Student: The target is a DUF7661 domain-containing protein from a Rhodocyclaceae bacterium.

Target sequence: MAEPWRARFDLFGRLIEVVQSGSGAWAAYLLGNEGKRRLADDIRIPAEVPAEGLAAWLDDTFHEWATPRRPAVRRVDEGGS

Starting nanobody, numbered sequentially: QVQLQESGGGLVQSGGSLRLSCAASRNIDDLYAIGWYRQAPGNQRELVASITRHDFTNYVDSVKGRFTISRDIAENTVYLQMNSLNPEDTAVYYCKGNEFRRGKNYEYWGKGTQVTVSS

Computed backbone of the complex, before any changes:
Amino acid sequence: MAEPWRARFDLFGRLIEVVQSGSGAWAAYLLGNEGKRRLADDIRIPAEVPAEGLAAWLDDTFHEWATPRRPAVRRVDEGGS
Amino acid sequence: QVQLQESGGGLVQSGGSLRLSCAASRNIDDLYAIGWYRQAPGNQRELVASITRHDFTNYVDSVKGRFTISRDIAENTVYLQMNSLNPEDTAVYYCKGNEFRRGKNYEYWGKGTQVTVSS
């Protein structure tokens, strides 16, 4: 069985996971303690945003949350530690 | 409100080229992402190509290397250059824009333009 595409981001201190459905729609989840996740319905990503544009979209949309310590959104899953 | 108007469709021979235009009634930099969709009779509408205001682009596999999406901010227009056309590209092509404003996403669709590729 194929797993949906997913990636994790540090959204200015909030850990989120973005998952793509087979239709290309995005769903975003807040990742909490003990592996629990909650749908973040305030994070509505247009299907036109490709995977490589997700960090930029999140940064633009939520940039009011930026601080000197957390100045930008970054991807935090594998491949780029 | 944003109004989107497609143009540039028509009849073309297989192997030919067309350039579609999507003219916006307001500054296209207000649209976070703009996409071209197509729908052939009996099929679902599918995303063909998209571009964000940061110039991230995406293409469906069947058009990679043949189609190019671009923006001209000064003309408030998004283009889809379609090369090496084949009959499977025959469809109505729609422009879609996405505006994120005050926590809401607004979607805008053009009326569509017909592209017909003859063998």
């Amino acid at each position: 069985m194929a797993e949906p595409w997913r990636a994790r981001f540090d959204l200015f201190g909030r850990l989120i996971e973005v998952v793509q459905s087979g239709s290309g729609a995005w769903a975003a989840y807040l990742l909490g303690n003990e592996g629990k996740r909650r749908l973040a319905d305030d994070i509505r990503i247009p299907a036109e945003v490709p995977a490589e544009g997700l960090a930029a979209w999140l940064d633009d949309t939520f940039h009011e949350w930026a601080t000197p310590r957390r100045p930008a959104v970054r991807r935090v899953d594998e491949g780029g530690s | 409100q944003v109004q989107l108007q497609e143009s540039g469709g028509g009849l073309v021979q297989s192997g030919g080229s067309l350039r579609l235009s999507c003219a916006a009634s307001r500054n296209i930099d207000d649209l976070y992402a703009i996409g071209w969709y197509r729908q052939a009779p009996g099929n679902q509408r599918e995303l063909v190509a998209s571009i964000t205001r940061h110039d991230f682009t995406n293409y469906v596999d069947s058009v990679k290397g043949r189609f190019t999406i671009s923006r001209d901010i000064a003309e408030n227009t998004v283009y889809l250059q379609m090369n090496s056309l084949n009959p499977e590209d025959t469809a109505v092509y729609y422009c879609k824009g996405n505006e994120f404003r005050r926590g809401k996403n607004y979607e805008y669709w053009g009326k569509g333009t017909q592209v017909t590729v003859s063998s």

Tutor: All the structures and binding effects we discuss are computed predictions, not measurements.

Student: What happens when the binder's His54, in CDR2, goes to Tyr?

Tutor: Predicted binding is sharply reduced. His54 rests against the target's Ala56 and Asp60 and hydrogen-bonds to the aspartate. With Tyr, no reliable pose emerges, so we can only infer that the larger, neutral ring suits this acidic spot poorly. The starting design remains the incumbent.

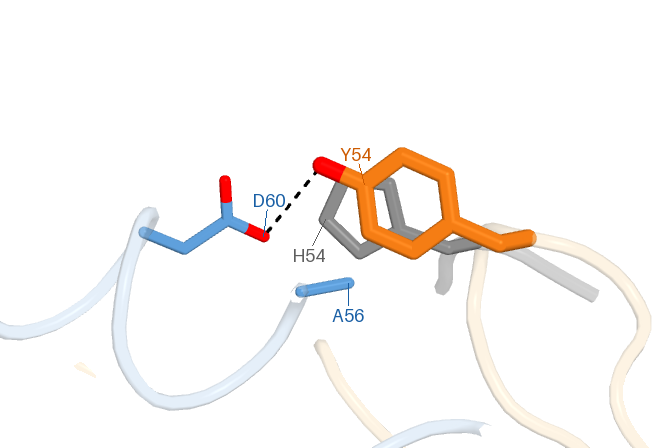
His54 to Tyr near Ala56 and Asp60, with the old side chain gray, the new one orange and target residues blue. Here and below, any dashes link polar atoms that lie close in one sampled model; the text follows the consensus of the predictions, so the two can differ.

Student: What about Phe56 to Tyr, in the same loop?

Tutor: Predicted binding is essentially unchanged. Either ring lies against the target's Pro50, Glu52 and Gly53, and the added hydroxyl finds no hydrogen-bond partner there. The binder's Arg53 gains a salt bridge to target Asp60, without evident benefit. Phe stays.

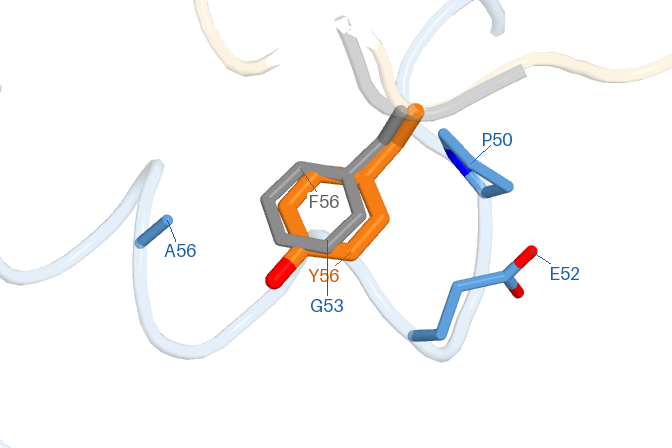
Phe56 to Tyr beside target Pro50, Glu52, Gly53 and Ala56.

Student: And Tyr32 to Trp with Gly35 to His, both in CDR1?

Tutor: The pair is computed to be highly unfavorable. Tyr32 nestles against the target's Val49, Trp57 and Asp60 and hydrogen-bonds to the Trp57 backbone, while Gly35 only grazes target Glu48. The variant has no dependable pose. Both mutations add bulk, so crowding is plausible, but we cannot assign it to either. Neither is kept.

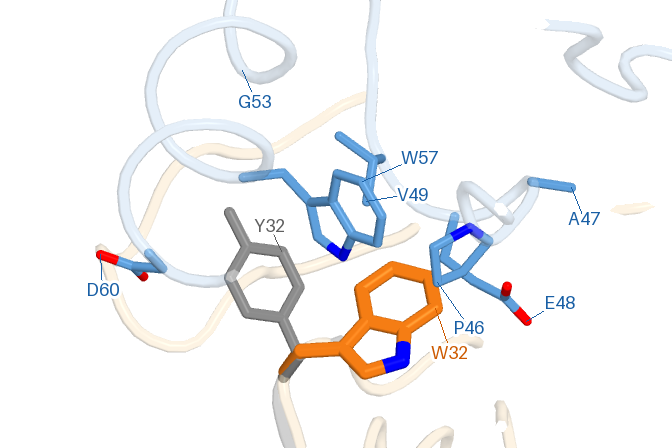
Tyr32 to Trp, laid onto the incumbent's pose, near target Val49, Trp57 and Asp60.

Student: How does Gly103 to Arg, in CDR3, fare?

Tutor: It is predicted to strengthen binding. Gly103 has no consistent contact with the target, whereas Arg reaches along Thr61 and Phe62 and forms a salt bridge with Glu64. A long chain with a positive tip probably suits this patch because it can both cover surface and pair with the acid. This variant becomes the incumbent.

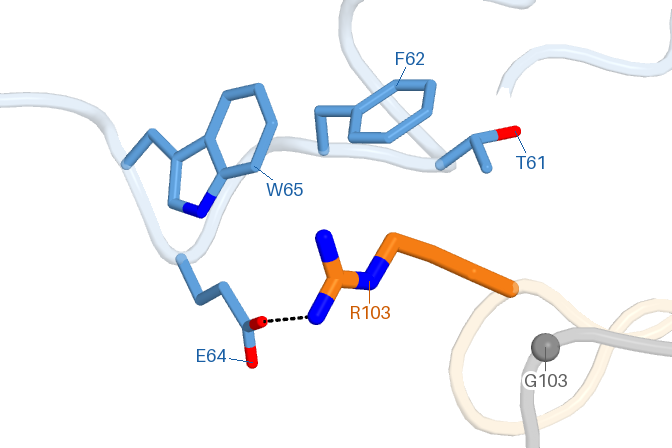
Gly103 to Arg with target Thr61, Phe62, Glu64 and Trp65.

Student: Suppose His54 goes to Arg.

Tutor: Predicted binding is improved. Position 54 gives up its packing on the target's Ala56 and Asp60 and trades a hydrogen bond for a salt bridge with Asp60. That aspartate also gains a hydrogen bond from binder Tyr32, while losing its bridge to binder Arg53. Set beside the Tyr variant, this suggests that a flexible, positive side chain fits better here than a big neutral ring. Arg54 joins Arg103 in the incumbent.

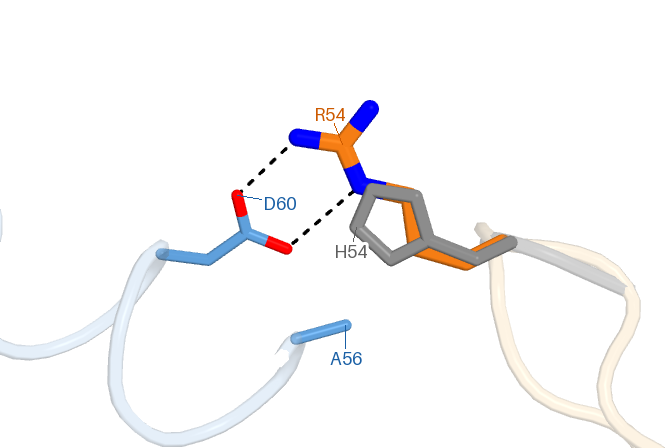
His54 to Arg beside target Ala56 and Asp60.

Student: What do Asn98 to Val and Phe100 to Thr do together in CDR3?

Tutor: This variant outperforms the incumbent in silico. Val98 keeps Asn's contact with the target's Pro46 but cannot make its hydrogen bond to Glu48. Phe100 only leans on target Trp57, whereas Thr hydrogen-bonds to it and touches both Trp57 and Thr61. The binder's Tyr32 and Asn105 also gain hydrogen bonds to the target backbone, at Ala56 and Arg44 respectively. This comparison cannot divide the credit, and both mutations carry forward.

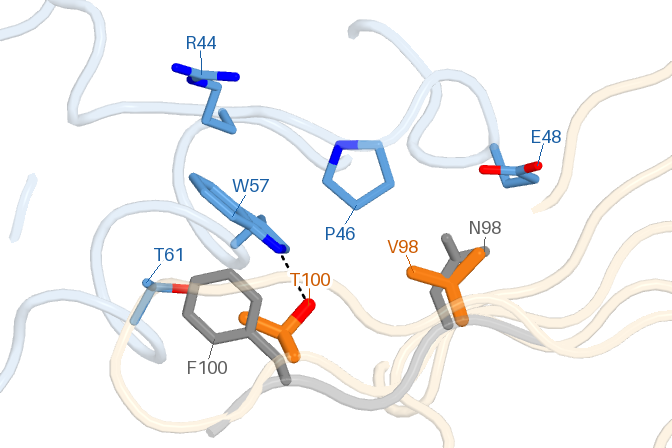
Asn98 to Val and Phe100 to Thr among target Arg44, Pro46, Glu48, Trp57 and Thr61.

Student: Now take Tyr32 to Leu, with Ser50 to Asp in CDR2.

Tutor: That is expected to be a much weaker binder. Leu still touches the target's Val49 and Trp57 but loses Tyr's hydrogen bonds to Asp60 and to the backbone of Ala56 and Trp57. Ser50 hydrogen-bonds to the backbone of target Glu48, whereas Asp sets a negative charge beside that acid. Lost bonds and repulsion could both contribute. The incumbent stands.

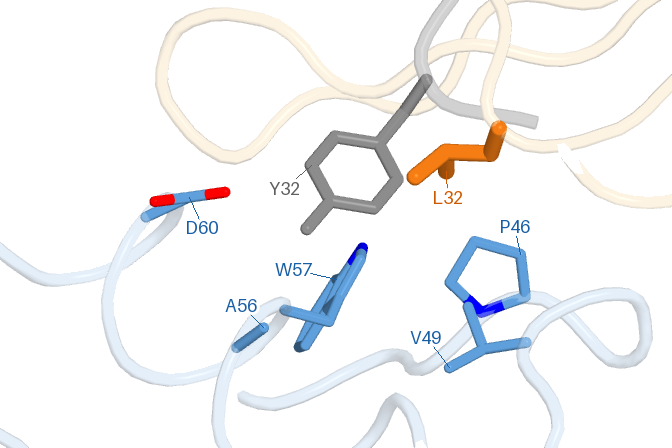
Tyr32 to Leu amid target Pro46, Val49, Ala56, Trp57 and Asp60.

Student: What about Tyr32 to Phe alone?

Tutor: It is predicted to weaken binding greatly. Phe preserves the ring's contacts with the target's Val49, Trp57 and Asp60, yet all the hydrogen bonds from this position disappear. Since only a hydroxyl is removed, that group seems central, probably fastening the ring to the target's helix. Tyr stays.

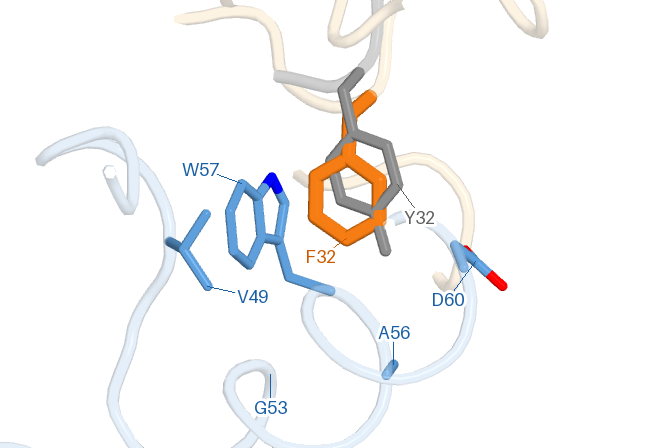
Tyr32 to Phe near target Val49, Ala56, Trp57 and Asp60.

Student: And Thr100 to Tyr?

Tutor: Predicted binding is reduced. Tyr still contacts the target's Trp57 and Thr61, but the hydrogen bond to Trp57 is gone, and binder Arg103 loses touch with target Thr61 and Trp65. The ring may be too large to place its hydroxyl usefully or leave room for its neighbor. Thr is retained.

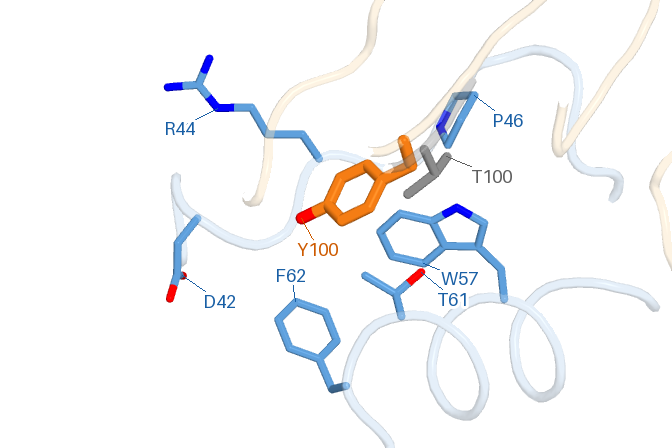
Thr100 to Tyr near target Pro46, Trp57, Thr61 and Phe62.

Student: Does Asn58 to Leu, in CDR2, make a difference?

Tutor: Predicted binding stays about level. Both side chains sit against the target's Pro50, so this contact seems indifferent to whether it is made by an amide or a hydrocarbon of similar size. The incumbent keeps Asn.

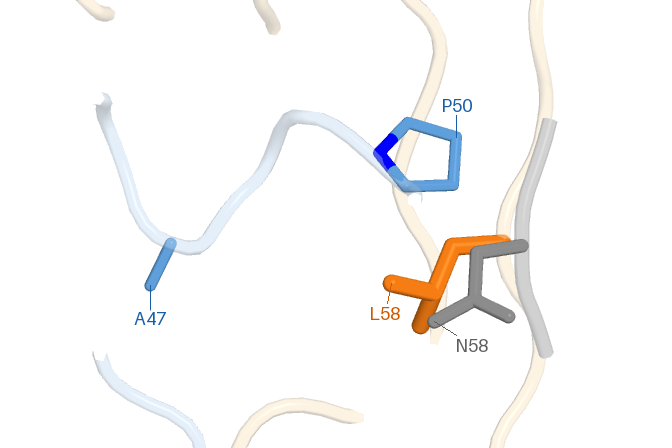
Asn58 to Leu beside target Ala47 and Pro50.

Student: How about Tyr32 to His with Thr100 to Asn?

Tutor: The combination underperforms in silico. His32 merely brushes the target's Trp57, Asp60 and Thr61, and Asn100 makes only glancing contact with Arg44, Trp57 and Thr61. Both can hydrogen-bond in principle, but neither reproduces the bonds of the residue it replaces. Polarity apparently needs the proper reach and geometry, though the two effects are not separated. Both mutations are dropped.

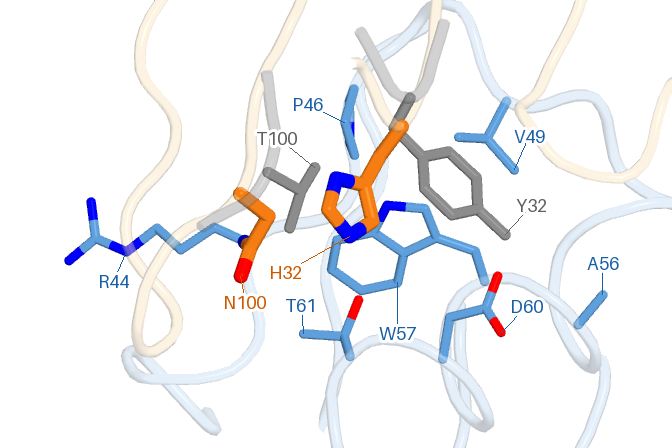
Tyr32 to His and Thr100 to Asn around target Trp57, Asp60 and Thr61.

Student: What follows from Arg103 to Lys?

Tutor: The computed effect is roughly neutral. Lys keeps the salt bridge with the target's Glu64 and the contacts with Thr61, Phe62 and Trp65. Length and positive charge therefore seem to matter more than Arg's particular head group. Arg remains.

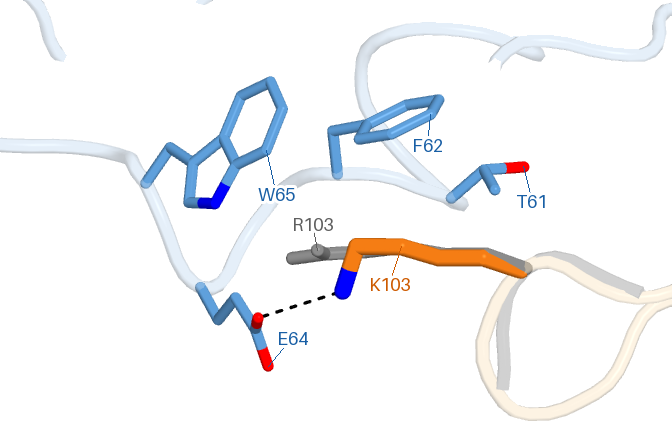
Arg103 to Lys with target Thr61, Phe62, Glu64 and Trp65.

Student: And Thr100 to Glu together with Arg103 to Leu?

Tutor: These are computed to be unfavorable. Glu100 still hydrogen-bonds to the target's Trp57 and adds a bond to Thr61. Leu103, however, touches only Phe62, giving up the Glu64 salt bridge and the rest of Arg's packing. That loss could explain the result, but so could adding an acid near an already acidic helix. The incumbent is unchanged.

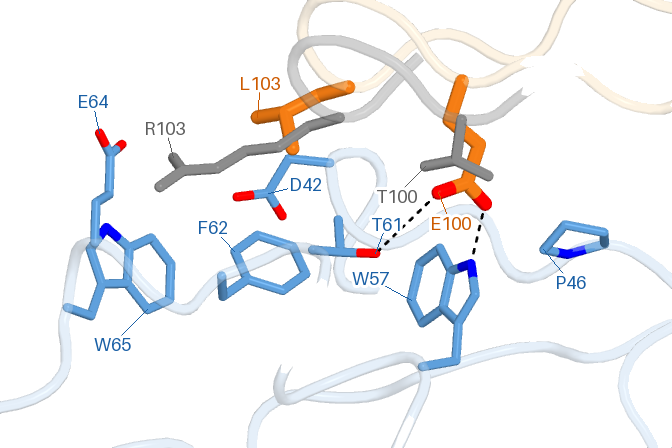
Thr100 to Glu and Arg103 to Leu near target Trp57, Thr61, Phe62 and Glu64.

Student: What does Thr57 to Ser do in the binder's CDR2?

Tutor: It leaves predicted binding much the same. Either residue scarcely reaches the target's Pro50, so removing a methyl group probably takes little from the interface. Thr stays.

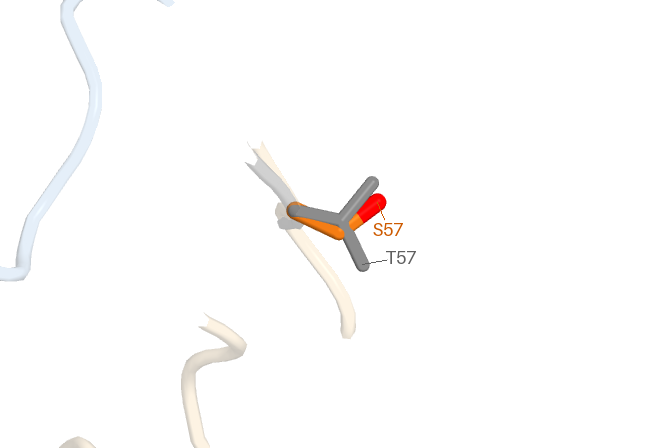
Thr57 to Ser, with no target residue close enough to draw.

Student: What if Thr100 goes to Phe?

Tutor: Predicted binding is markedly reduced. Phe lies against the target's Trp57 and Thr61 without Thr's hydrogen bond, and the binder's Tyr32, Arg103 and Asn105 each lose a contact. This reverses one half of the earlier double mutation, showing that Thr100 matters to the prediction when Val98 is present. The contacts do not explain why Phe fares worse than Tyr. Thr is kept.

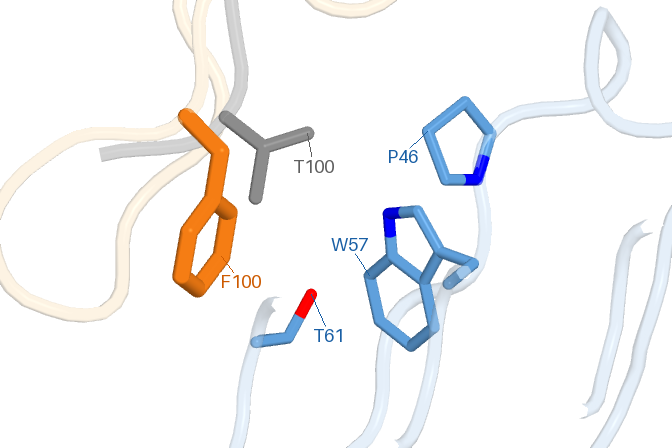
Thr100 to Phe beside target Pro46, Trp57 and Thr61.

Student: And the binder's Thr57 to Met?

Tutor: Predicted binding is effectively unchanged. Even this longer side chain only skims the target's Pro50, as Thr does, suggesting a position on the fringe of the interface. The incumbent holds.

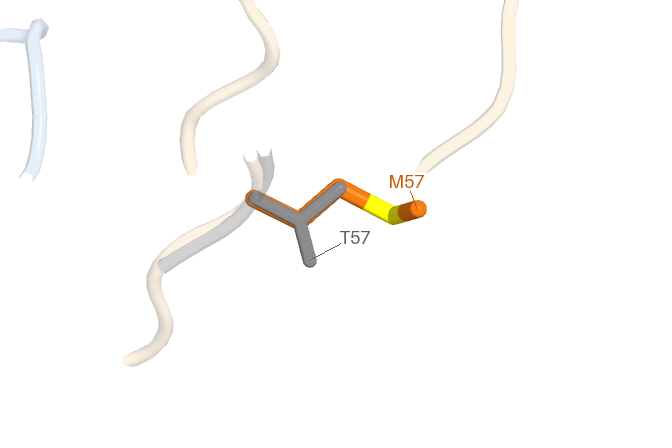
Thr57 to Met, with no target residue near enough to show.

Student: Which design is best overall?

Tutor: The one carrying His54 to Arg, Asn98 to Val, Phe100 to Thr and Gly103 to Arg. It has a confidently modelled interface and is expected to be a much stronger binder than the starting nanobody.

Final sequence: QVQLQESGGGLVQSGGSLRLSCAASRNIDDLYAIGWYRQAPGNQRELVASITRRDFTNYVDSVKGRFTISRDIAENTVYLQMNSLNPEDTAVYYCKGVETRRRKNYEYWGKGTQVTVSS

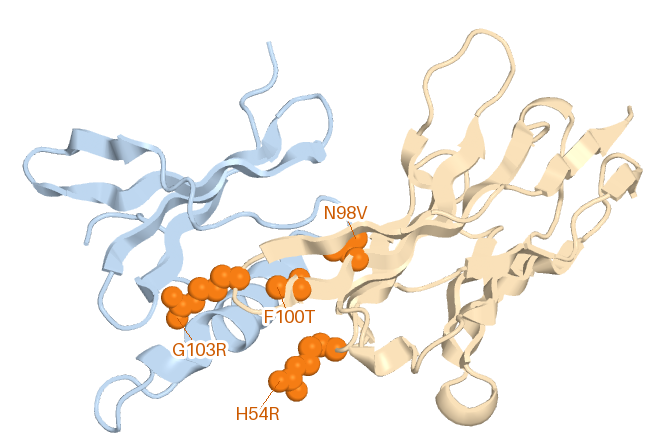
The final complex, with the target pale blue, the binder pale orange and the mutated side chains as orange spheres.

Student: So what does this target want from a binder?

Tutor: The predictions favor positive side chains facing its helical acids: Arg at binder position 54 for Asp60, and Arg or Lys at 103 for Glu64. Around the target's Trp57, they favor well-placed hydroxyls, from Tyr32 with its supporting ring and from the compact Thr100.

The binder's Tyr37, Leu47, Ser50 and Lys96 surround target Glu48 in both the starting and final designs, though none is tested alone. Binder position 56 accepts Phe or Tyr, 58 accepts Asn or Leu, and 57 tolerates Thr, Ser or Met. Val98 rests on target Pro46, with no demonstrated benefit of its own.

The predictions argue against removing the Tyr32 hydroxyl, putting Tyr at 54, or placing Phe or Tyr at 100. Less certainly, because the evidence comes from paired mutations, they discourage extra bulk at 32 and 35, a short uncharged residue at 103, and an acid facing the target's Glu48.